Researcher: The target is a carrier domain-containing protein from Pseudomonas. Its site is a largely helical surface with several acidic side chains, and the binder is an antibody Fv.

Target: MSQQQIAQWLREHLAGLLKLDLAQVDSALAFDEYGVASRDAVGMIGELGEWLERELDPALVYDYPSIDELSNHLSTLTRAEP

Starting design: VH: QVQLLESGGGLVQPGGSLRLSCAASGFTFSDYAMSWVRQAPGKGLEWVSGIRNNGGATYYADSVKGRFTISRDNSKNTLYLQMNSLRAEDTAVYYCARNLDPGSTSRIFAYWGQGTLVTVSS VL: QSVLTQPPSASGTPGQRVTISCSGSSSNGVSLDISWYQQLPGTAPKLLIYKDDQRPSGVPDRFSGSKSGTSASLAISGLQSEDEADYYCSAMDLILDAGVFGGGTKLTVL

Co-folded model of the target and the binder:
């Protein structure tokens, strides 16, 4: 998965969660600055892990708290191929 | 060398107010989330409040919500805790703590100040 | 509802290996990352371990962390008299969005 693919997934998820157009999503702004509740941010990590077929640490949302930071970090992970 | 210096502690009556300060040096203060952690005499550590590196999000323990306000002035490299409606159970040493990694709000505290004592007593 | 439980005390003699446990409920079934802090008498806490088993720079490798399920452990090998301190585990409560500390363990070096 490329950073751009992960970032696009996150943009779409966040836009849906906050009822924003994709153009309104600032990929540099922290999730908690949008007012995203912690339970929703943790849930987003869970869904992202399902999409990536990888168990993700829910604390990632605190270490990499924006679309840019999280997608950059996760793009360095190699998904196991069958 | 990272340094965190708390000040503003003292004796205050129940219902009173106090403002704590933490002067930071030796690192780029505006890159790091900060927290206040307290320790009542002879007791363990209790996380009190946290603030994002840019001040754009704040967090509070339930025990202090509505009474305490965390803030920061990145131009002065200073963290603050405004404590209102103080109670005897707020008596503690208050530590300023810096998060481990830049931009992270994980509650992992790599650096701590020396603490400032707040005593709430009649 | 996250509560981290530590034994109130532990002891060992110089040169021994001592372990301190930290057990707690997960937050909504999610396993919590554990940090450990050392607090020497009259001083501020110092980070020893983060994310279960990571040592910050400057912490000797005789300090190690592990986690299995909801139980974490701090191990101190080659125990020294200067290790006499209080030790706290810590995690984030993902429901309350808050930091949580265990009750602390007083380690005595005999």
């Amino acid at each position: 998965m490329s950073q751009q693919q992960i970032a696009q997934w996150l943009r779409e998820h966040l836009a849906g969660l906050l009822k924003l157009d994709l153009a309104q999503v600032d990929s540099a702004l922290a999730f908690d600055e949008y007012g995203v509740a912690s339970r929703d941010a943790v849930g987003m990590i869970g869904e992202l892990g399902e999409w990536l077929e990888r168990e993700l640490d829910p604390a990632l949302v605190y270490d990499y708290p924006s679309i840019d930071e999280l997608s950059n970090h996760l793009s360095t992970l190699t998904r196991a191929e069958p | 060398q990272v340094q965190l210096l708390e000040s503003g502690g003292g004796l205050v009556q129940p219902g009173g107010s106090l403002r704590l300060s933490c002067a930071a040096s030796g690192f780029t203060f505006s890159d790091y989330a900060m927290s206040w952690v307290r320790q009542a005499p002879g007791k363990g550590l209790e996380w009190v409040s946290g603030i994002r590196n840019n001040g754009g999000a704040t967090y509070y323990a339930d025990s202090v919500k509505g009474r305490f306000t965390i803030s920061r002035d990145n131009s002065k490299n200073t963290l603050y805790l405004q404590m209102n409606s103080l109670r005897a159970e707020d008596t503690a040493v208050y530590y300023c703590a810096r998060n481990l990694d830049p931009g992270s709000t994980s509650r992992i505290f790599a650096y701590w100040g020396q603490g400032t004592l707040v005593t709430v007593s009649s | 509802q996250s509560v981290l439980t530590q034994p109130p005390s532990a002891s060992g003699t110089p040169g021994q290996r001592v372990t301190i446990s930290c057990s707690g409920s997960s937050s909504n079934g999610v396993s919590l990352d554990i940090s450990w802090y050392q607090q020497l008498p009259g001083t501020a806490p110092k980070l020893l371990i983060y994310k279960d088993d990571q040592r910050p720079s400057g912490v000797p490798d005789r300090f190690s962390g592990s986690k299995s399920g909801t139980s974490a452990s701090l191990a101190i090998s080659g125990l020294q008299s200067e290790d006499e301190a209080d030790y706290y585990c810590s995690a984030m409560d993902l429901i309350l969005d808050a930091g949580v500390f265990g009750g602390g363990t007083k380690l005595t070096v005999l």

Modeller: With each chain numbered sequentially, the site includes target Asp32, Glu33, Ser38, Asp57, Pro58, Tyr62 and Asp63. All structures and binding outcomes here are computed, not measured.

Researcher: VL Asp97 hydrogen-bonds to target Ser38 and Tyr62. True or false: Asp97→Lys would cost some binding.

Modeller: True, predicted binding falls sharply, and no reliable pose emerges. Lysine is longer, positive and unable to accept hydrogen bonds, so it probably cannot serve those partners as aspartate does.

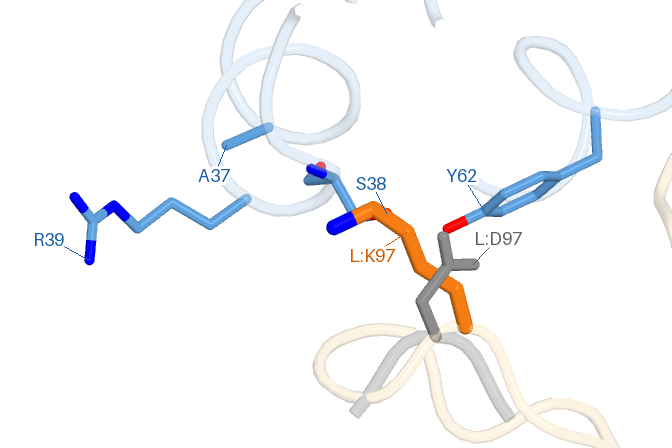
VL Asp97→Lys laid onto the earlier pose near target Ser38, Arg39 and Tyr62, with the old side chain gray, the new one orange and target residues blue. These views use one predicted model apiece and draw its polar contacts as dashes; a bond that most other predictions lack is treated as absent in the text.

Researcher: VH Ser106 hydrogen-bonds to target Asp63. Is the binder worse after Ser106→Glu than the running best?

Modeller: Yes, it is predicted to bind far worse, with no dependable placement. A carboxylate beside Asp63 would likely be repelled.

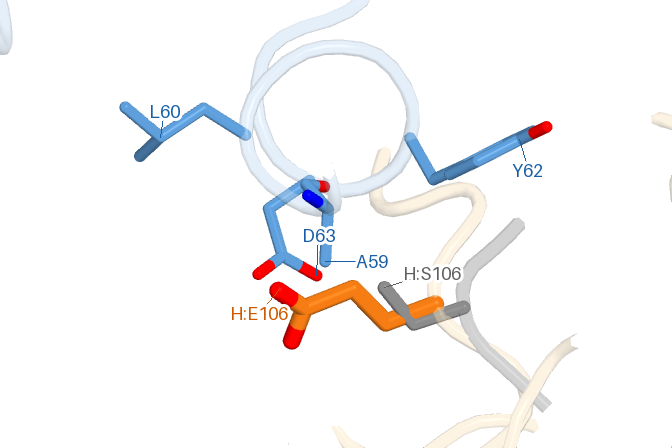
VH Ser106→Glu laid onto the earlier pose near target Tyr62 and Asp63.

Researcher: Back to VL Asp97, the partner of target Ser38 and Tyr62. Is Asp97→Tyr worth synthesizing for tighter binding?

Modeller: No, it is expected to bind much worse, and its pose is uncertain. Taken with lysine, this suggests the position needs a compact hydrogen-bond acceptor.

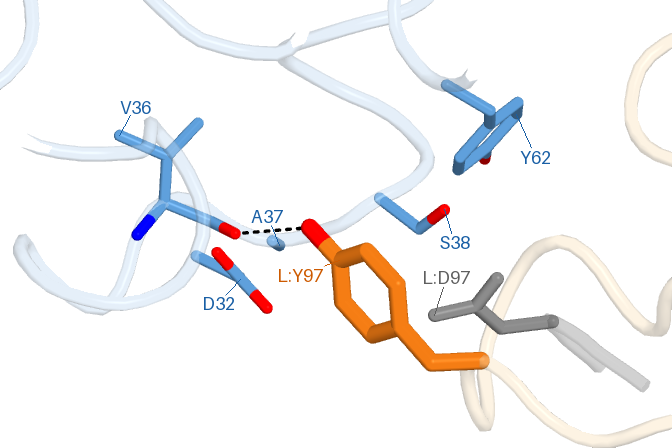
VL Asp97→Tyr with target Asp32, Ser38 and Tyr62.

Researcher: VH Tyr59 rests against target Asp32 and hydrogen-bonds to it. Is binding better with Tyr59→Phe?

Modeller: No, far worse in the prediction, without a trustworthy pose. Only the hydroxyl is removed, so its bond to Asp32 is probably important.

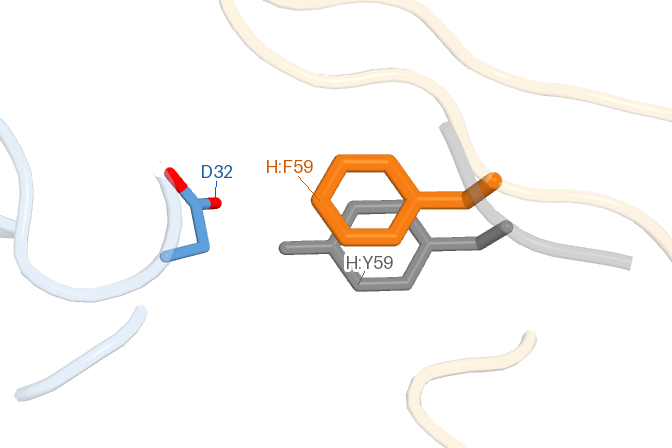
VH Tyr59→Phe with target Asp32.

Researcher: State whether VH Ser106→Gly, removing the hydroxyl that bonds to target Asp63, is favourable or unfavourable.

Modeller: Strongly unfavourable as modelled, and the complex is poorly defined. Glycine adds no charge, so repulsion cannot explain both edits here. Serine's small polar side chain may also help shape CDR-H3.

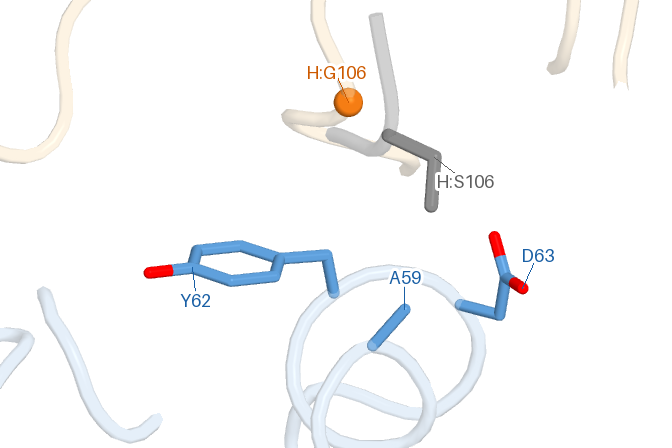
VH Ser106→Gly with target Ala59, Tyr62 and Asp63.

Researcher: VH Arg52 forms a salt bridge with target Asp32 and lies against Ala30, Glu33 and Pro65. Would Arg52→Thr be a step backward?

Modeller: Yes, predicted binding worsens greatly, leaving no credible pose. Threonine presumably lacks both the charge and the reach for this acidic patch.

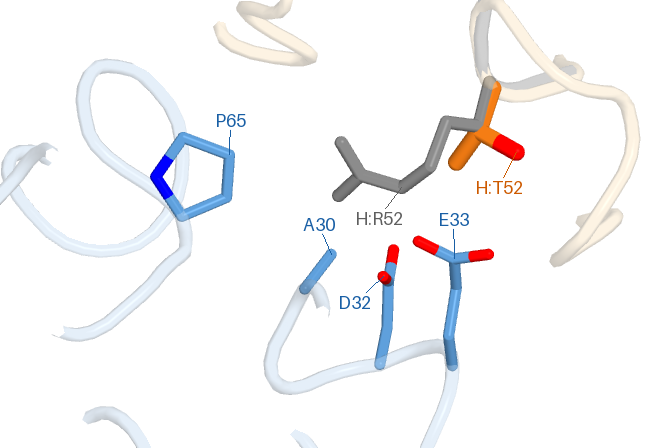
VH Arg52→Thr laid onto the earlier pose near target Ala30, Asp32, Glu33 and Pro65.

Researcher: VH Asn54, in CDR-H2, hydrogen-bonds to target Glu33. True or false: Asn54→Thr would cost some binding.

Modeller: False; it gains predicted binding and becomes the running best. Threonine also bonds to Glu33, so the contacts don't explain the gain. Its shorter, branched side chain may hold that bond with less freedom to lose.

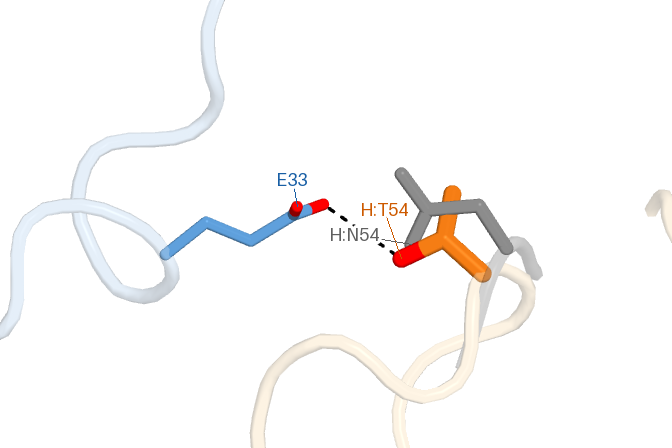
VH Asn54→Thr with target Glu33.

Researcher: With that edit kept, VH Arg52 still pairs with target Asp32 and touches Ala30, Glu33 and Pro65. Is the binder worse after Arg52→Val?

Modeller: Yes, computed binding is far worse, with no settled pose. Valine is short and nonpolar, and apparently cannot replace the salt bridge or the extended packing.

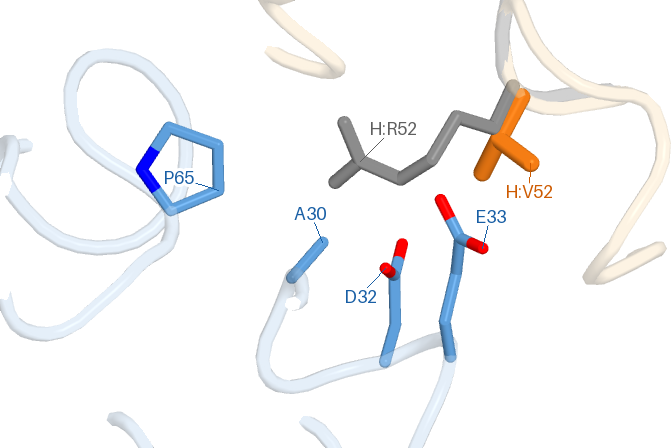
VH Arg52→Val laid onto the earlier pose near target Ala30, Asp32, Glu33 and Pro65.

Researcher: VH Gly56 only grazes target Glu33. Is Gly56→Asn worth making if I want tighter binding?

Modeller: No, it is predicted to bind worse. Both the new asparagine and VH Thr54 now sit against Glu33, so the added contact doesn't account for the loss. The loop may prefer a backbone shape that glycine adopts more easily.

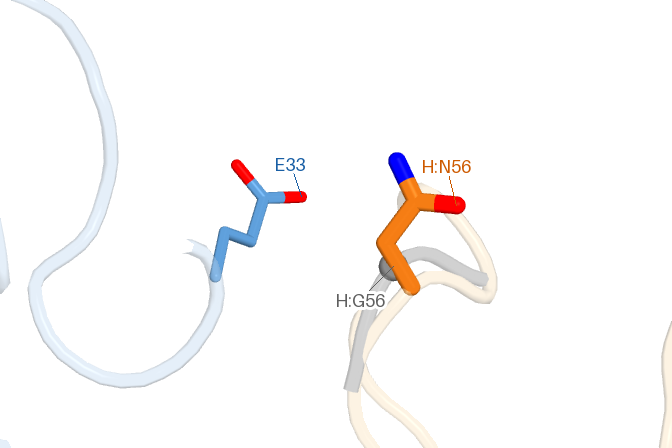
VH Gly56→Asn with target Glu33.

Researcher: VH Gly103 makes faint contact with target Tyr62 and Pro65. Does the Fv bind better with Gly103→Glu?

Modeller: No, modelled binding is worse. The glutamate lands near target Glu69, where the negative charges likely repel.

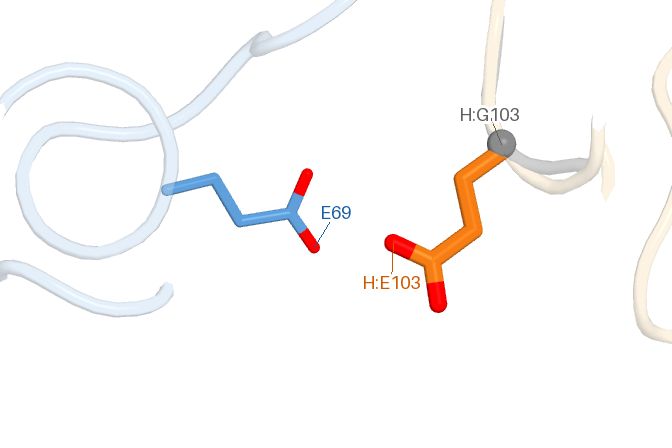
VH Gly103→Glu with target Glu69.

Researcher: VL Asp33, in CDR-L1, sits near target Asp57, which is also negative. Is Asp33→His favourable or unfavourable?

Modeller: Favourable in the prediction, so it joins VH Thr54 in the running best. Histidine hydrogen-bonds to Asp57 and rests against it. The gain plausibly comes from replacing a repelling charge with a hydrogen-bond donor.

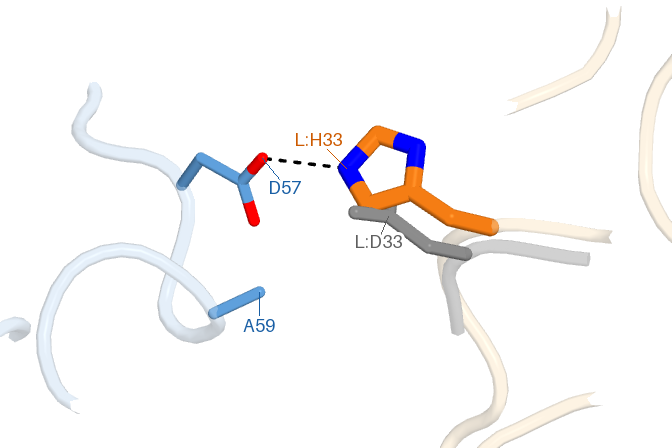
VL Asp33→His with target Asp57 and Ala59.

Researcher: VH Thr105 and target Tyr62 share a hydrogen bond between their backbones. Would Thr105→Asn be a step backward?

Modeller: Yes, predicted binding worsens. The backbone bond survives, VH Arg52 gains a salt bridge to target Glu33, and VH Asp101 is no longer close to target Asp63. Those changes sound helpful and leave the loss unexplained; perhaps threonine's branching steadies the loop.

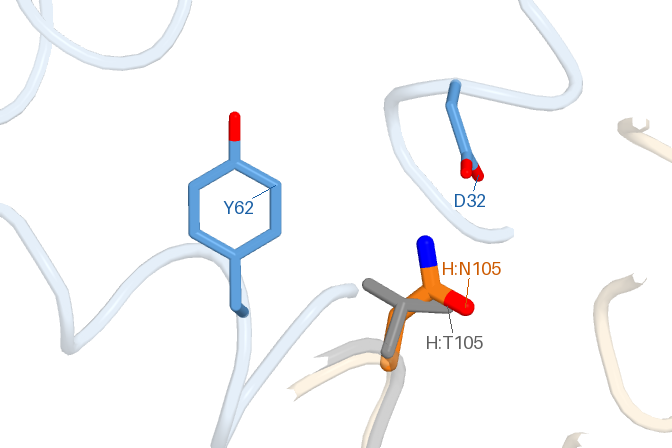
VH Thr105→Asn with target Asp32 and Tyr62.

Researcher: In the running best, VH Arg52 bridges to target Asp32 and contacts Ala30, Glu33 and Pro65. True or false: Arg52→Ser would cost binding.

Modeller: True, the computed loss is large and the pose unreliable. Serine, threonine and valine all give up length and positive charge together, so either or both could matter.

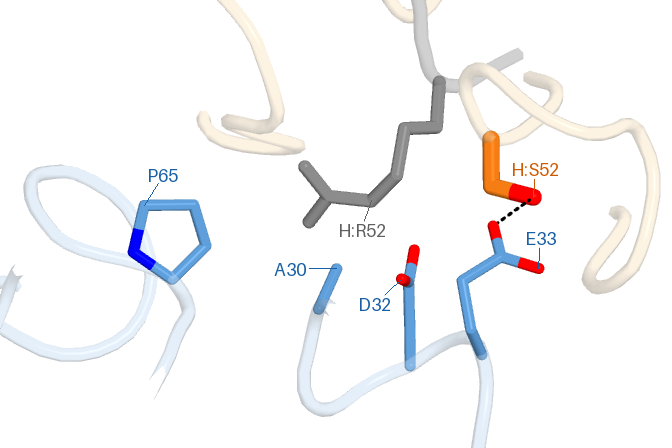
VH Arg52→Ser with target Ala30, Asp32, Glu33 and Pro65.

Researcher: VH Thr54 hydrogen-bonds to target Glu33. Does Thr54→Arg leave the binder worse than the running best?

Modeller: Yes, it is expected to bind worse. Both the new arginine and VH Arg52 form salt bridges with Glu33, while VL Asp97 loses its hydrogen bond to target Ser38. Since threonine also beats asparagine, compactness may matter more here than charge pairing.

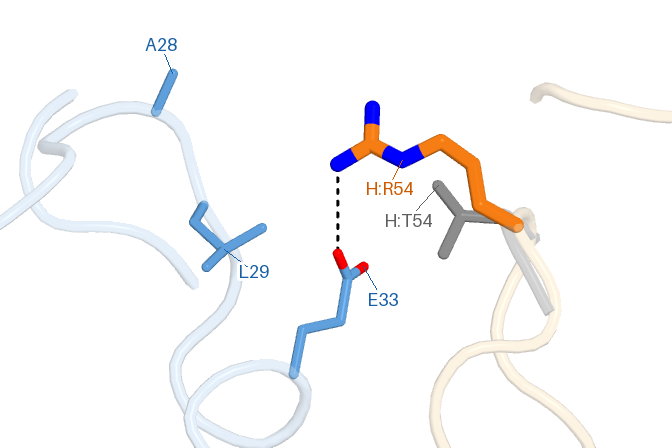
VH Thr54→Arg with target Ala28, Leu29 and Glu33.

Researcher: VL Met92, in CDR-L3, leans on target Tyr62. Is Met92→Val worth synthesizing for tighter binding?

Modeller: Yes, likely worth it: predicted binding improves, and the edit is carried forward. Valine still touches Tyr62, and nearby contacts shift. The backbone hydrogen bond involving VL Leu94 moves from target Tyr62 to Ser38. VL Asp97 switches its hydrogen bond from Ser38 to Tyr62 while settling against Ser38, and VH Ser106 loses its bond to target Asp63. The smaller side chain may let the loop seat better, though no single contact can take the credit.

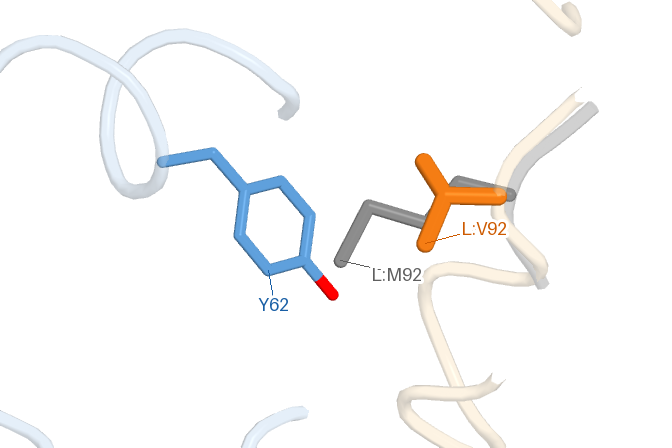
VL Met92→Val with target Tyr62.

Researcher: VH Arg107 just brushes target Tyr62. Is binding better with Arg107→Glu?

Modeller: No, it is predicted to be far worse. The glutamate finds no consistent partner on the target. VL Asp97 regains its hydrogen bond to target Ser38, while VL Leu94 loses its backbone bond there. That hardly explains so large a drop; reversing the charge may disturb CDR-H3 or add repulsion from the acidic site.

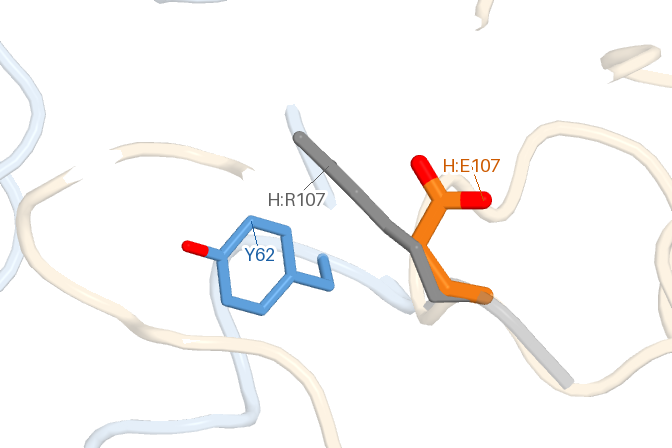
VH Arg107→Glu with target Tyr62.

Researcher: Which design comes out best overall?

Modeller: The one carrying VH Asn54→Thr, VL Asp33→His and VL Met92→Val. It is predicted to bind far better than the start, with a confidently modelled interface.

Final design: VH: QVQLLESGGGLVQPGGSLRLSCAASGFTFSDYAMSWVRQAPGKGLEWVSGIRNTGGATYYADSVKGRFTISRDNSKNTLYLQMNSLRAEDTAVYYCARNLDPGSTSRIFAYWGQGTLVTVSS VL: QSVLTQPPSASGTPGQRVTISCSGSSSNGVSLHISWYQQLPGTAPKLLIYKDDQRPSGVPDRFSGSKSGTSASLAISGLQSEDEADYYCSAVDLILDAGVFGGGTKLTVL

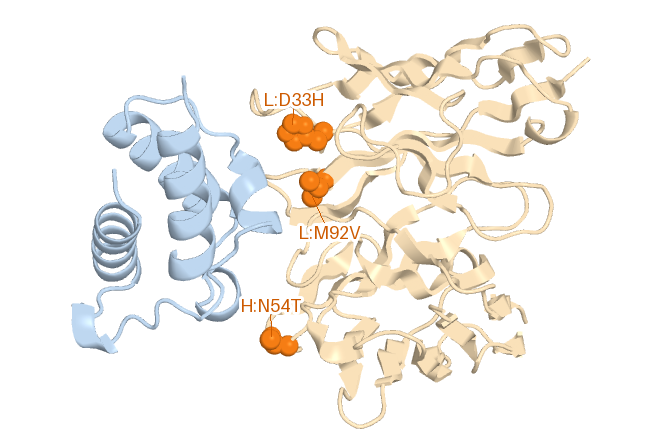
The whole final complex, with the target pale blue, the binder pale orange and side chains that differ from the start as orange spheres.

Researcher: What does this target want from a binder?

Modeller: The predictions favour hydrogen-bond donors and well-placed positive charges facing its carboxylates. Target Asp32 takes the long, positive VH Arg52 and the hydroxyl of VH Tyr59. Target Glu33 suits the compact VH Thr54, and target Asp57 suits VL His33. VH Ser104 and VL Lys51 engage target Asp63, though neither is tested by an edit.

Around target Tyr62 and Ser38, they favour a small hydrophobic residue at VL 92 and aspartate at VL 97, with VL Leu94 packing alongside. They also favour keeping VH Gly56, Gly103, Thr105, Ser106 and Arg107, possibly for loop shape, even where side-chain contact is sparse.

They argue against adding negative charge to CDR-H3, shortening VH Arg52, or removing the hydroxyl from VH Tyr59. Nor do they reward every added contact: an extra salt bridge can accompany weaker predicted binding.